# Designing a minibinder for a DUF6973 domain-containing protein

The target is a DUF6973 domain-containing protein from Profundicola chukchiensis.

Target sequence: MLFLLFSRPHLIPFIAFATLETMHISDKKFDDHSLDTKSNAYKHALWNILIAYHIQLFYRTPQEALNRTKRITDMHEECFKNKPEAEAMDLANNEIGRDIYLKAYEEFNRKPKKKILLQHLSAEQDSFIYLED

Starting binder sequence: MSPYEELLELIEEVEEDEDIDVEEDKIDQLKESVELLKELEKENPEDKELNMFLKLILIGFAKALYKLIKDDPDAEKEKKKVKKFIKKYEKKYQ

Modelled complex:
Amino acid sequence: MLFLLFSRPHLIPFIAFATLETMHISDKKFDDHSLDTKSNAYKHALWNILIAYHIQLFYRTPQEALNRTKRITDMHEECFKNKPEAEAMDLANNEIGRDIYLKAYEEFNRKPKKKILLQHLSAEQDSFIYLED
Amino acid sequence: MSPYEELLELIEEVEEDEDIDVEEDKIDQLKESVELLKELEKENPEDKELNMFLKLILIGFAKALYKLIKDDPDAEKEKKKVKKFIKKYEKKYQ
């Protein structure tokens, strides 16, 4: 994580902002139920959307922003290891978020507005991966 | 004047200077982002740790603005003001 961010320190404020924004939006959506598996799945997808959205400032293509986003969020999962099934769930929901950003970008052939990304995220809620016991 | 309003003014100066060649969507994103930082502090006025963190993010946004204009020979005035903003708030919060 530190090496990846050391070479691109200008991304750190935007990644931090995306993380704050993710928590803010998710807390409004789920009230005090933020610890359930649906809230966790939503947060992972949204986090990837917002990282890509904000770091797009520094990249020409959605693929470049999403590749960087994937490296950032994969590194987070490596640094904060969970049980294998929980990690697989988090990685899958991270990918769902990135796919939402890519589809919206390709649909409009330009950086999507945040409101559109949030609408697409809401429409994809049934696709989230979470463990049921 | 709040630090958020100071940076917003600098972003607007860059936007309004027709001699500066900067992408409109990048300027709009910075403005939107600074406005949201301001709203987050307004919603959480008592959270001192959060509000300090918001200031550090704001400095990062100012550095991004500087990066967008640093190679533009027509932005010398704006570069100086943005650099002064960065120095001022780095000294205050770092």
């Amino acid at each position: 994580m530190l090496f990846l961010l050391f070479s691109r320190p200008h991304l750190i404020p935007f990644i931090a902002f995306a993380t704050l924004e993710t928590m803010h939006i998710s807390d409004k959506k789920f009230d005090d139920h933020s610890l359930d598996t649906k809230s966790n799945a939503y947060k992972h997808a949204l986090w990837n959307i917002l990282i890509a959205y904000h770091i797009q400032l520094f990249y020409r293509t959605p693929q470049e922003a999403l590749n960087r986003t994937k490296r950032i969020t994969d590194m987070h999962e490596e640094c904060f290891k969970n049980k294998p099934e929980a990690e697989a769930m988090d990685l899958a929901n991270n990918e769902i978020g990135r796919d939402i950003y890519l589809k919206a970008y390709e649909e409009f052939n330009r950086k999507p507005k945040k409101k559109i990304l949030l609408q697409h995220l809401s429409a994809e809620q049934d696709s989230f991966i979470y463990l049921e016991d | 004047m709040s630090p958020y309003e100071e940076l917003l003014e600098l972003i607007e100066e860059v936007e309004e200077d027709e001699d500066i060649d900067v992408e409109e969507d990048k300027i709009d994103q910075l403005k939107e982002s600074v406005e949201l930082l301001k709203e987050l502090e307004k919603e959480n006025p008592e959270d001192k740790e959060l509000n300090m963190f918001l200031k550090l993010i704001l400095i990062g946004f100012a550095k991004a603005l500087y990066k967008l204009i640093k190679d533009d020979p027509d932005a010398e005035k704006e570069k100086k003001k943005v650099k002064k903003f960065i120095k001022k708030y780095e000294k205050k919060y770092q």

All structures and binding changes described here are computed predictions, not experimental observations.

## The contact with target Phe17 and Phe14

The first variant, with arginine in place of binder Ile57, has far lower predicted affinity than the starting design, which serves as the baseline. Ile57, on the binder's third helix, rests against target Ala16 and Phe17, whereas the arginine variant cannot be placed on the target with confidence. Burying a charge against these nonpolar side chains is probably costly, and isoleucine stays.

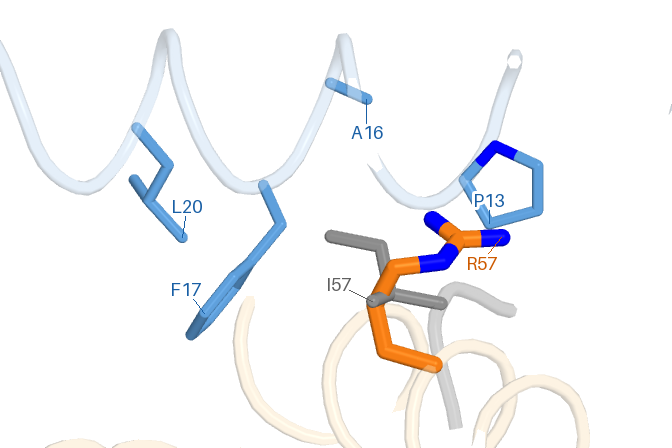
Arginine in place of binder Ile57 near target Pro13, Ala16, Phe17 and Leu20, with the old side chain gray, the new one orange and target residues blue. In every panel, a dashed line is a polar contact in that particular model; the text goes by what most predictions agree on, which may be fewer bonds.

With leucine in place of binder Phe61, predicted affinity falls. This ring, one helical turn further along, meets target Phe14 and Phe17. Leucine is also hydrophobic, but it yields no reliable bound structure, perhaps because it lacks the broad aromatic surface that fits against two other rings. The baseline keeps Phe61.

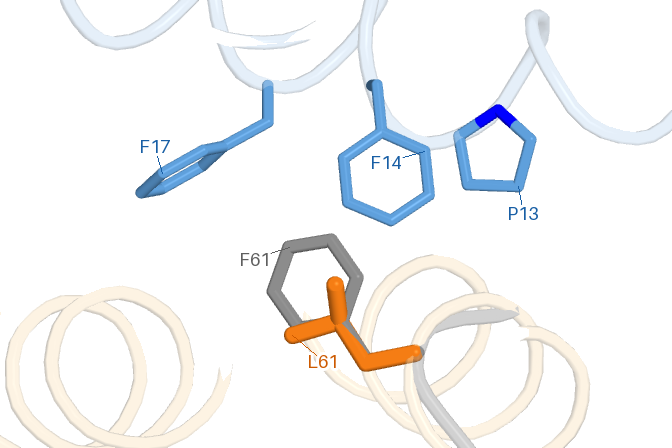
Leucine in place of binder Phe61, overlaid on the earlier design's pose, with target Pro13, Phe14 and Phe17.

## Around target His24

A variant carrying phenylalanine in place of binder Glu43 underperforms the baseline in the prediction. Glu43, on the second helix, forms a hydrogen bond with target His24. A phenyl ring cannot replace that bond and carries no charge, which may explain why the modelled binding position becomes uncertain. Glutamate is retained.

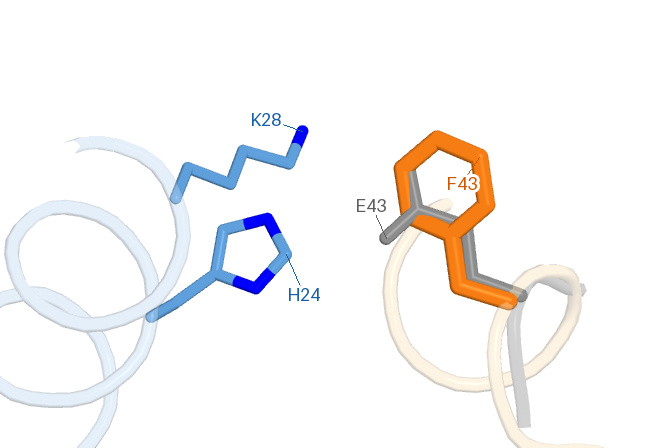
Phenylalanine in place of binder Glu43, overlaid on the earlier design's pose, with target His24 and Lys28.

Methionine in place of binder Leu40 looks like a large gain in computed binding. From its position on the second helix, leucine contacts target His24, while methionine reaches both His24 and Leu20. Its longer, unbranched side chain can presumably bend along the target helix and cover more nonpolar surface. The Met40 variant becomes the baseline.

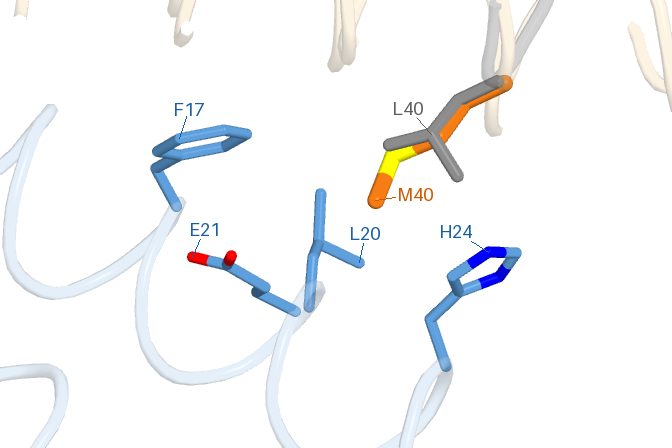
Methionine in place of binder Leu40, with target Phe17, Leu20, Glu21 and His24.

For glutamine in place of binder Glu43, predicted affinity is far below the new baseline. Here the glutamate only grazes target His24 and Lys28, and glutamine makes no lasting contact. Binder Met40 also shifts, leaving target His24 for Phe17. Both replacements at position 43 remove a negative charge, so attraction to Lys28 may matter more than the light contact suggests. Glu43 stays.

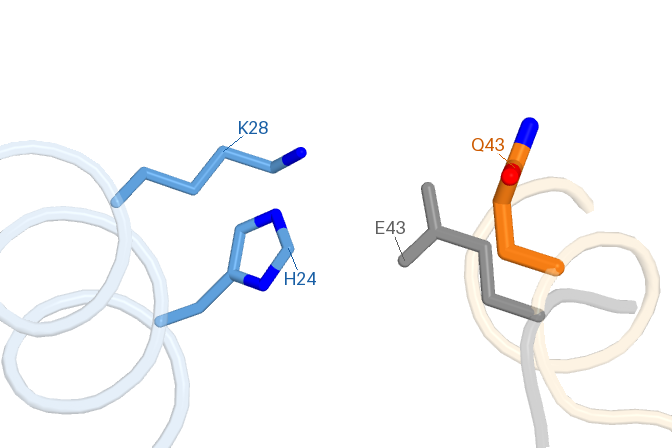
Glutamine in place of binder Glu43, with target His24 and Lys28.

## Facing target Pro13 and Phe14

When asparagine is put in place of binder Gly60, modelled affinity drops. This third-helix glycine just brushes target Pro13 and Phe14. Asparagine makes firmer contact with Pro13, but an added contact need not be a favorable one: the side chain may crowd a spot where the helices approach closely. The mutation is set aside.

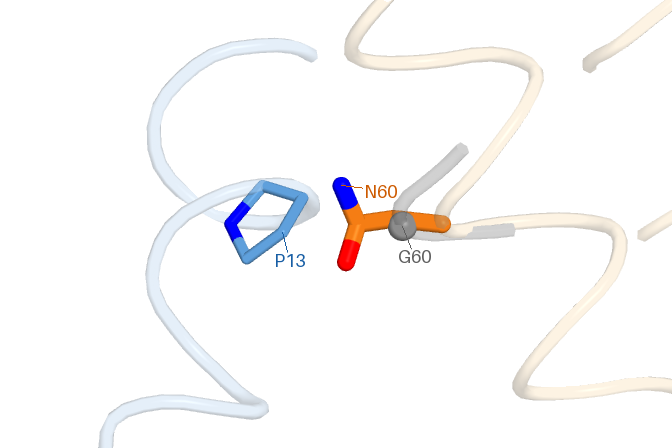
Asparagine in place of binder Gly60, with target Pro13.

Phenylalanine in place of the same Gly60 ranks far behind the baseline in predicted binding. Where glycine sits lightly against target Pro13 and Phe14, the ring leaves no dependable bound arrangement. The larger replacement fares worse than the smaller, which suggests a shortage of room. Glycine remains.

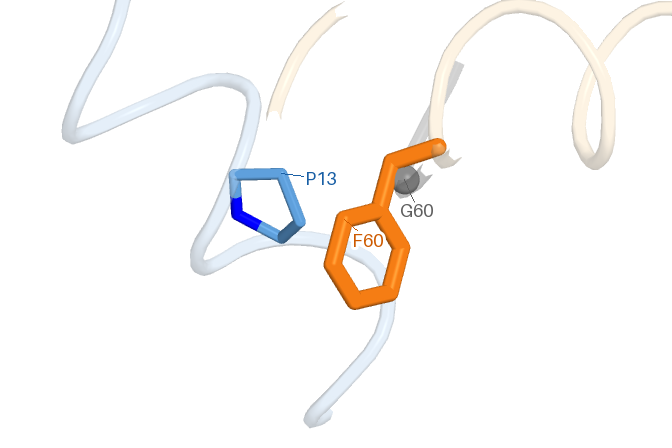
Phenylalanine in place of binder Gly60, with target Pro13.

Leucine in place of binder Ala64 computes as a major step down. Alanine's methyl group, a turn beyond Gly60, lies against target Phe14, and with leucine the complex is no longer confidently modelled. The extra carbons probably hold the binder's third helix away from the target, so the baseline keeps alanine.

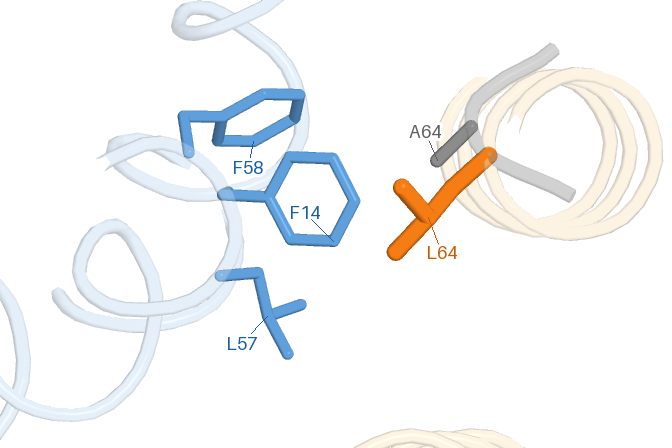
Leucine in place of binder Ala64, with target Phe14, Leu57 and Phe58.

The variant with tryptophan in place of binder Phe61 has much lower predicted affinity. The original packing against target Phe14 and Phe17 gives way to an uncertain binding position. Aromatic character alone is evidently insufficient. Taken with the leucine result, this suggests a space matched to the size and shape of phenylalanine, which is kept.

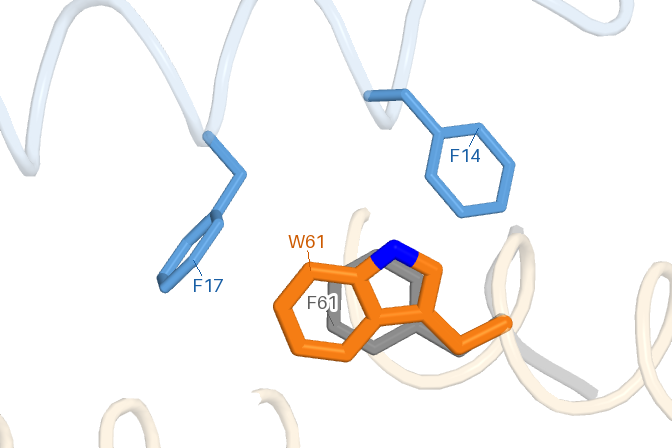
Tryptophan in place of binder Phe61, with target Phe14 and Phe17.

## Along the binder's second helix

With leucine in place of binder Glu32, expected affinity falls sharply. Glutamate forms a hydrogen bond with target Tyr53, and the leucine variant finds no well-defined placement. A hydrocarbon side chain cannot accept a bond from the tyrosine hydroxyl, and it also gives up any attraction to nearby target Lys114. These losses are the likely cause, and Glu32 stays.

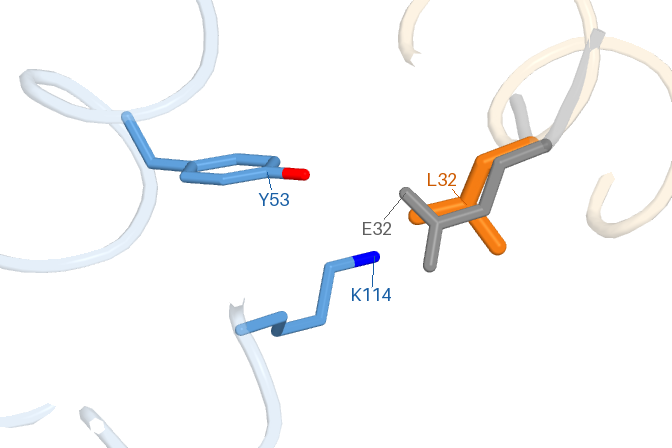
Leucine in place of binder Glu32, overlaid on the earlier design's pose, with target Tyr53 and Lys114.

A variant with phenylalanine in place of binder Gln29 trails the baseline by a wide predicted margin. Glutamine hydrogen-bonds to the backbone of target His54 and to Lys111, while resting against target Leu57. Its amide can both donate and accept hydrogen bonds, and a phenyl ring offers no substitute. That probably explains why no convincing complex emerges, and glutamine is retained.

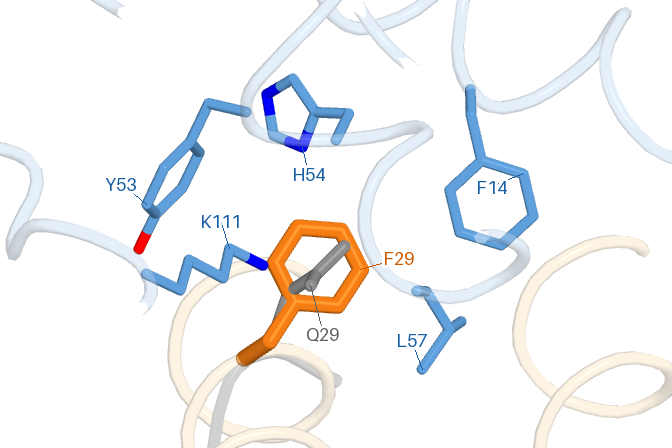
Phenylalanine in place of binder Gln29, with target Phe14, Tyr53, His54, Leu57 and Lys111.

Phenylalanine in place of binder Leu37 looks like a large loss in modelled binding. Leucine contacts target Phe17, but the variant has no trustworthy bound structure. Several binder side chains already surround Phe17, so a bulkier, more rigid one may not fit among them. The baseline is unchanged.

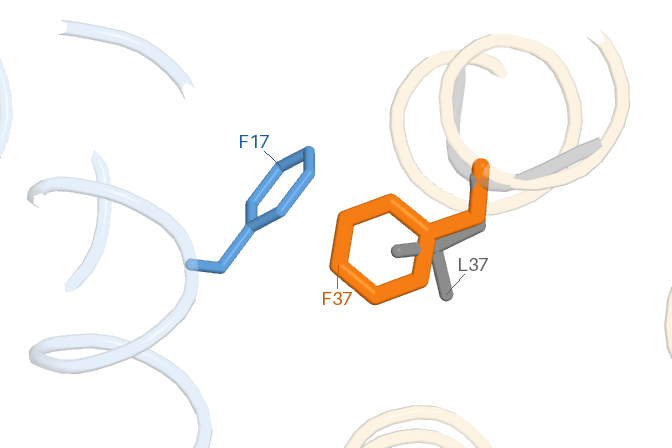
Phenylalanine in place of binder Leu37, overlaid on the earlier design's pose, with target Phe17.

## Along the binder's third helix

Leucine in place of binder Phe61, now tried in the Met40 background, gives far lower predicted affinity than the baseline. Once again, trading away the ring that meets target Phe14 and Phe17 leaves the binding position unresolved. The gain from Met40 does not appear to make this aromatic contact dispensable, and Phe61 stays.

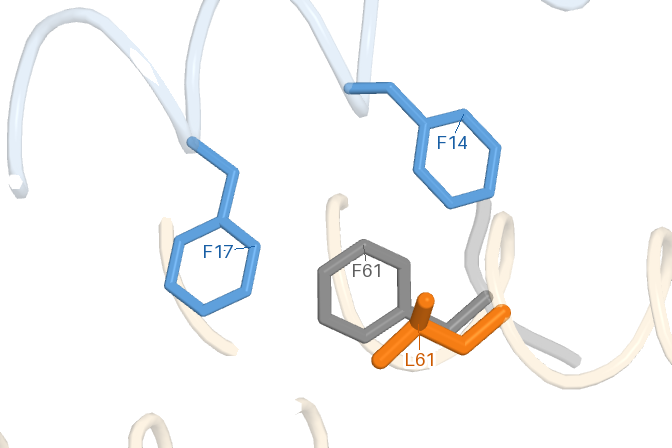
Leucine in place of binder Phe61, with target Phe14 and Phe17.

When methionine is put in place of binder Lys67, computed affinity declines. Lysine makes only glancing contact with target His10 and Phe58. Methionine settles against both, and binder Leu50 gains a contact with target Leu20, so the contacts do not explain the decline. The lost positive charge may be responsible. Lysine is kept.

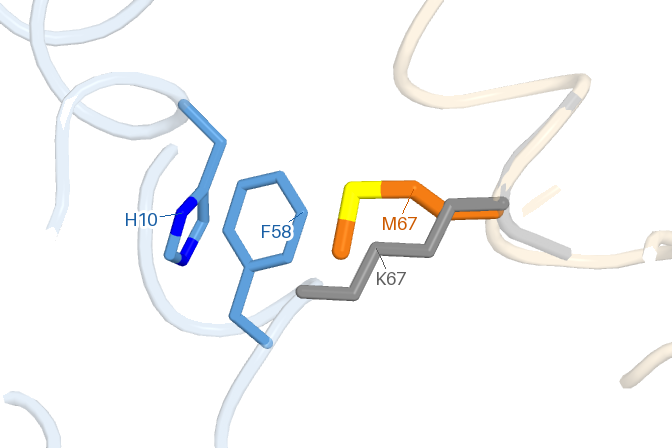
Methionine in place of binder Lys67, with target His10 and Phe58.

Leucine in place of binder Ile57 is predicted to perform far worse than the baseline. Isoleucine fits against target Ala16 and Phe17, yet its isomer gives no secure placement. The two differ only in where the side chain branches. Since both leucine and arginine fare badly, the site seems to need isoleucine's shape as well as its hydrophobicity, and Ile57 remains.

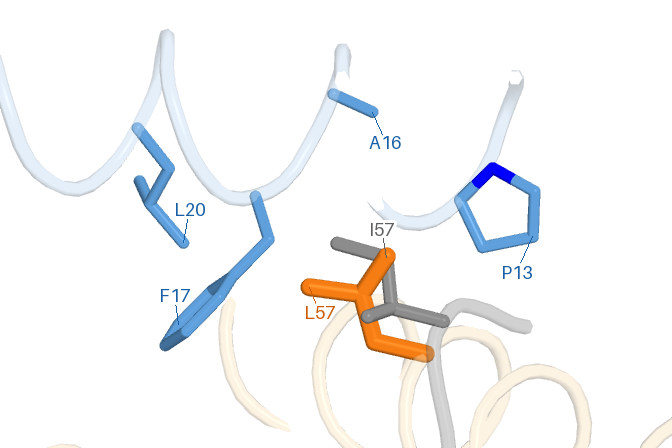
Leucine in place of binder Ile57, with target Pro13, Ala16, Phe17 and Leu20.

## Between target Phe17 and His24

Phenylalanine in place of binder Leu36 comes out as an improvement in predicted binding. Leucine, on the second helix, contacts target Phe17 and Glu21. The ring keeps both and extends to His24, although binder Phe53 loses its contact with target Leu20. Unlike neighboring position 37, this site seems to have room for a flat ring spanning more of the target helix. The variant with Phe36 and Met40 becomes the baseline.

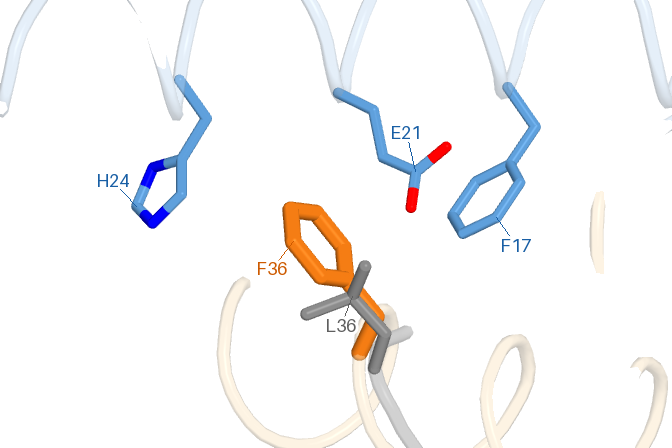
Phenylalanine in place of binder Leu36, with target Phe17, Glu21 and His24.

For valine in place of binder Met40, modelled affinity is lower. Methionine lies against target Leu20 and His24, whereas the short, branched valine scarcely reaches His24 and loses Leu20. Together with the earlier comparison to leucine, this points to reach as the useful property at position 40. Methionine stays.

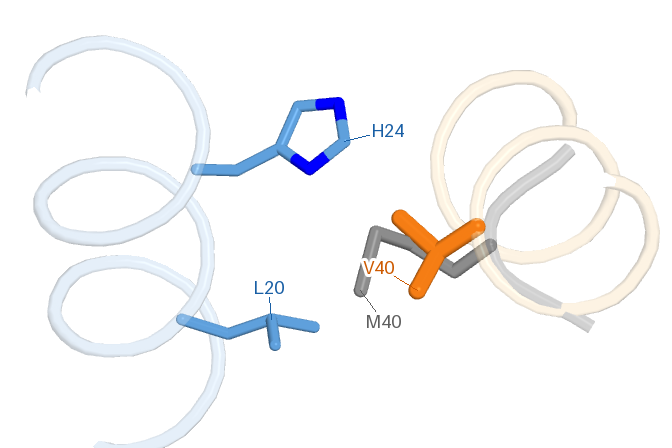
Valine in place of binder Met40, with target Leu20 and His24.

## Near target Phe58

With glycine in place of binder Ala64, predicted affinity rises. Alanine presses against target Phe14, while glycine only skims Phe14 and Phe58. Further along the helix, however, binder Lys67 now packs against target His10, and binder Leu68 against target Leu57. Glycine usually costs some helix stability, but removing the methyl group may let this helix settle closer, consistent with the poor result for leucine. Gly64 joins the baseline.

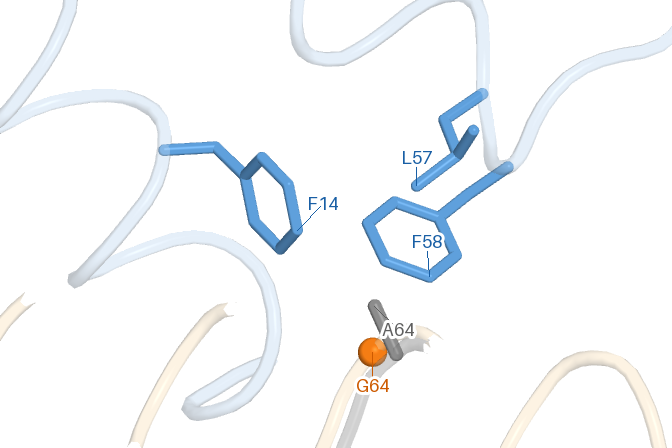
Glycine in place of binder Ala64, with target Phe14, Leu57 and Phe58.

Arginine in place of binder Lys67 roughly matches the baseline in predicted binding. Both side chains lie against target His10 and Phe58. Elsewhere, binder Asp25 gains a contact with target Lys111, and binder Ile57 loses one with target Ala16. Arginine preserves the charge that methionine removed, supporting the idea that a long, positive side chain suits this site. With no clear gain, lysine is retained.

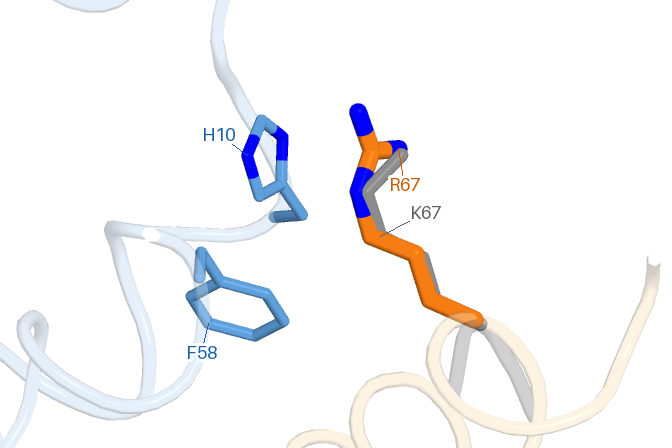
Arginine in place of binder Lys67, with target His10 and Phe58.

## What the target wants from a binder

The best design carries Phe36, Met40 and Gly64. Its predicted binding is far better than that of the starting design, and its interface is modelled with confidence.

Final binder sequence: MSPYEELLELIEEVEEDEDIDVEEDKIDQLKESVEFLKEMEKENPEDKELNMFLKLILIGFAKGLYKLIKDDPDAEKEKKKVKKFIKKYEKKYQ

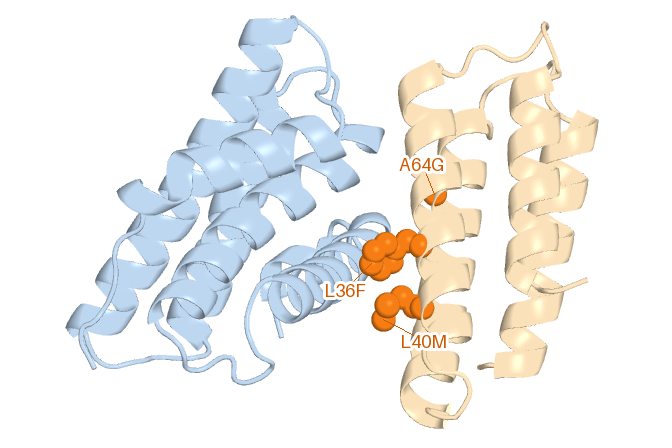
The whole final complex, with the target pale blue, the binder pale orange and the side chains that differ from the start as orange spheres.

The predictions favor a closely fitted hydrophobic center around target Phe14 and Phe17, carried by binder Leu37, Ile57 and Phe61, with contacts from Leu30 and Ser33. Toward target Leu20 and His24, they favor greater reach, from an aromatic ring at binder position 36 and a long, flexible methionine at 40. At binder positions 60 and 64 they favor glycine, which appears to let Lys67 and Leu68 meet the target.

Around this center, the modelled interface relies on polar side chains. Binder Gln29 bonds to the target His54 backbone and to Lys111, binder Glu32 pairs with target Tyr53 and Lys114, and binder Lys26 bonds to the target Leu57 backbone. The predictions also favor a negative charge at binder position 43 and a positive one at 67. They argue against adding bulk at 37, 60 or 64, shortening the side chain at 40, reshaping 57 or 61, and trading the polar groups at 29, 32, 43 or 67 for hydrophobic ones.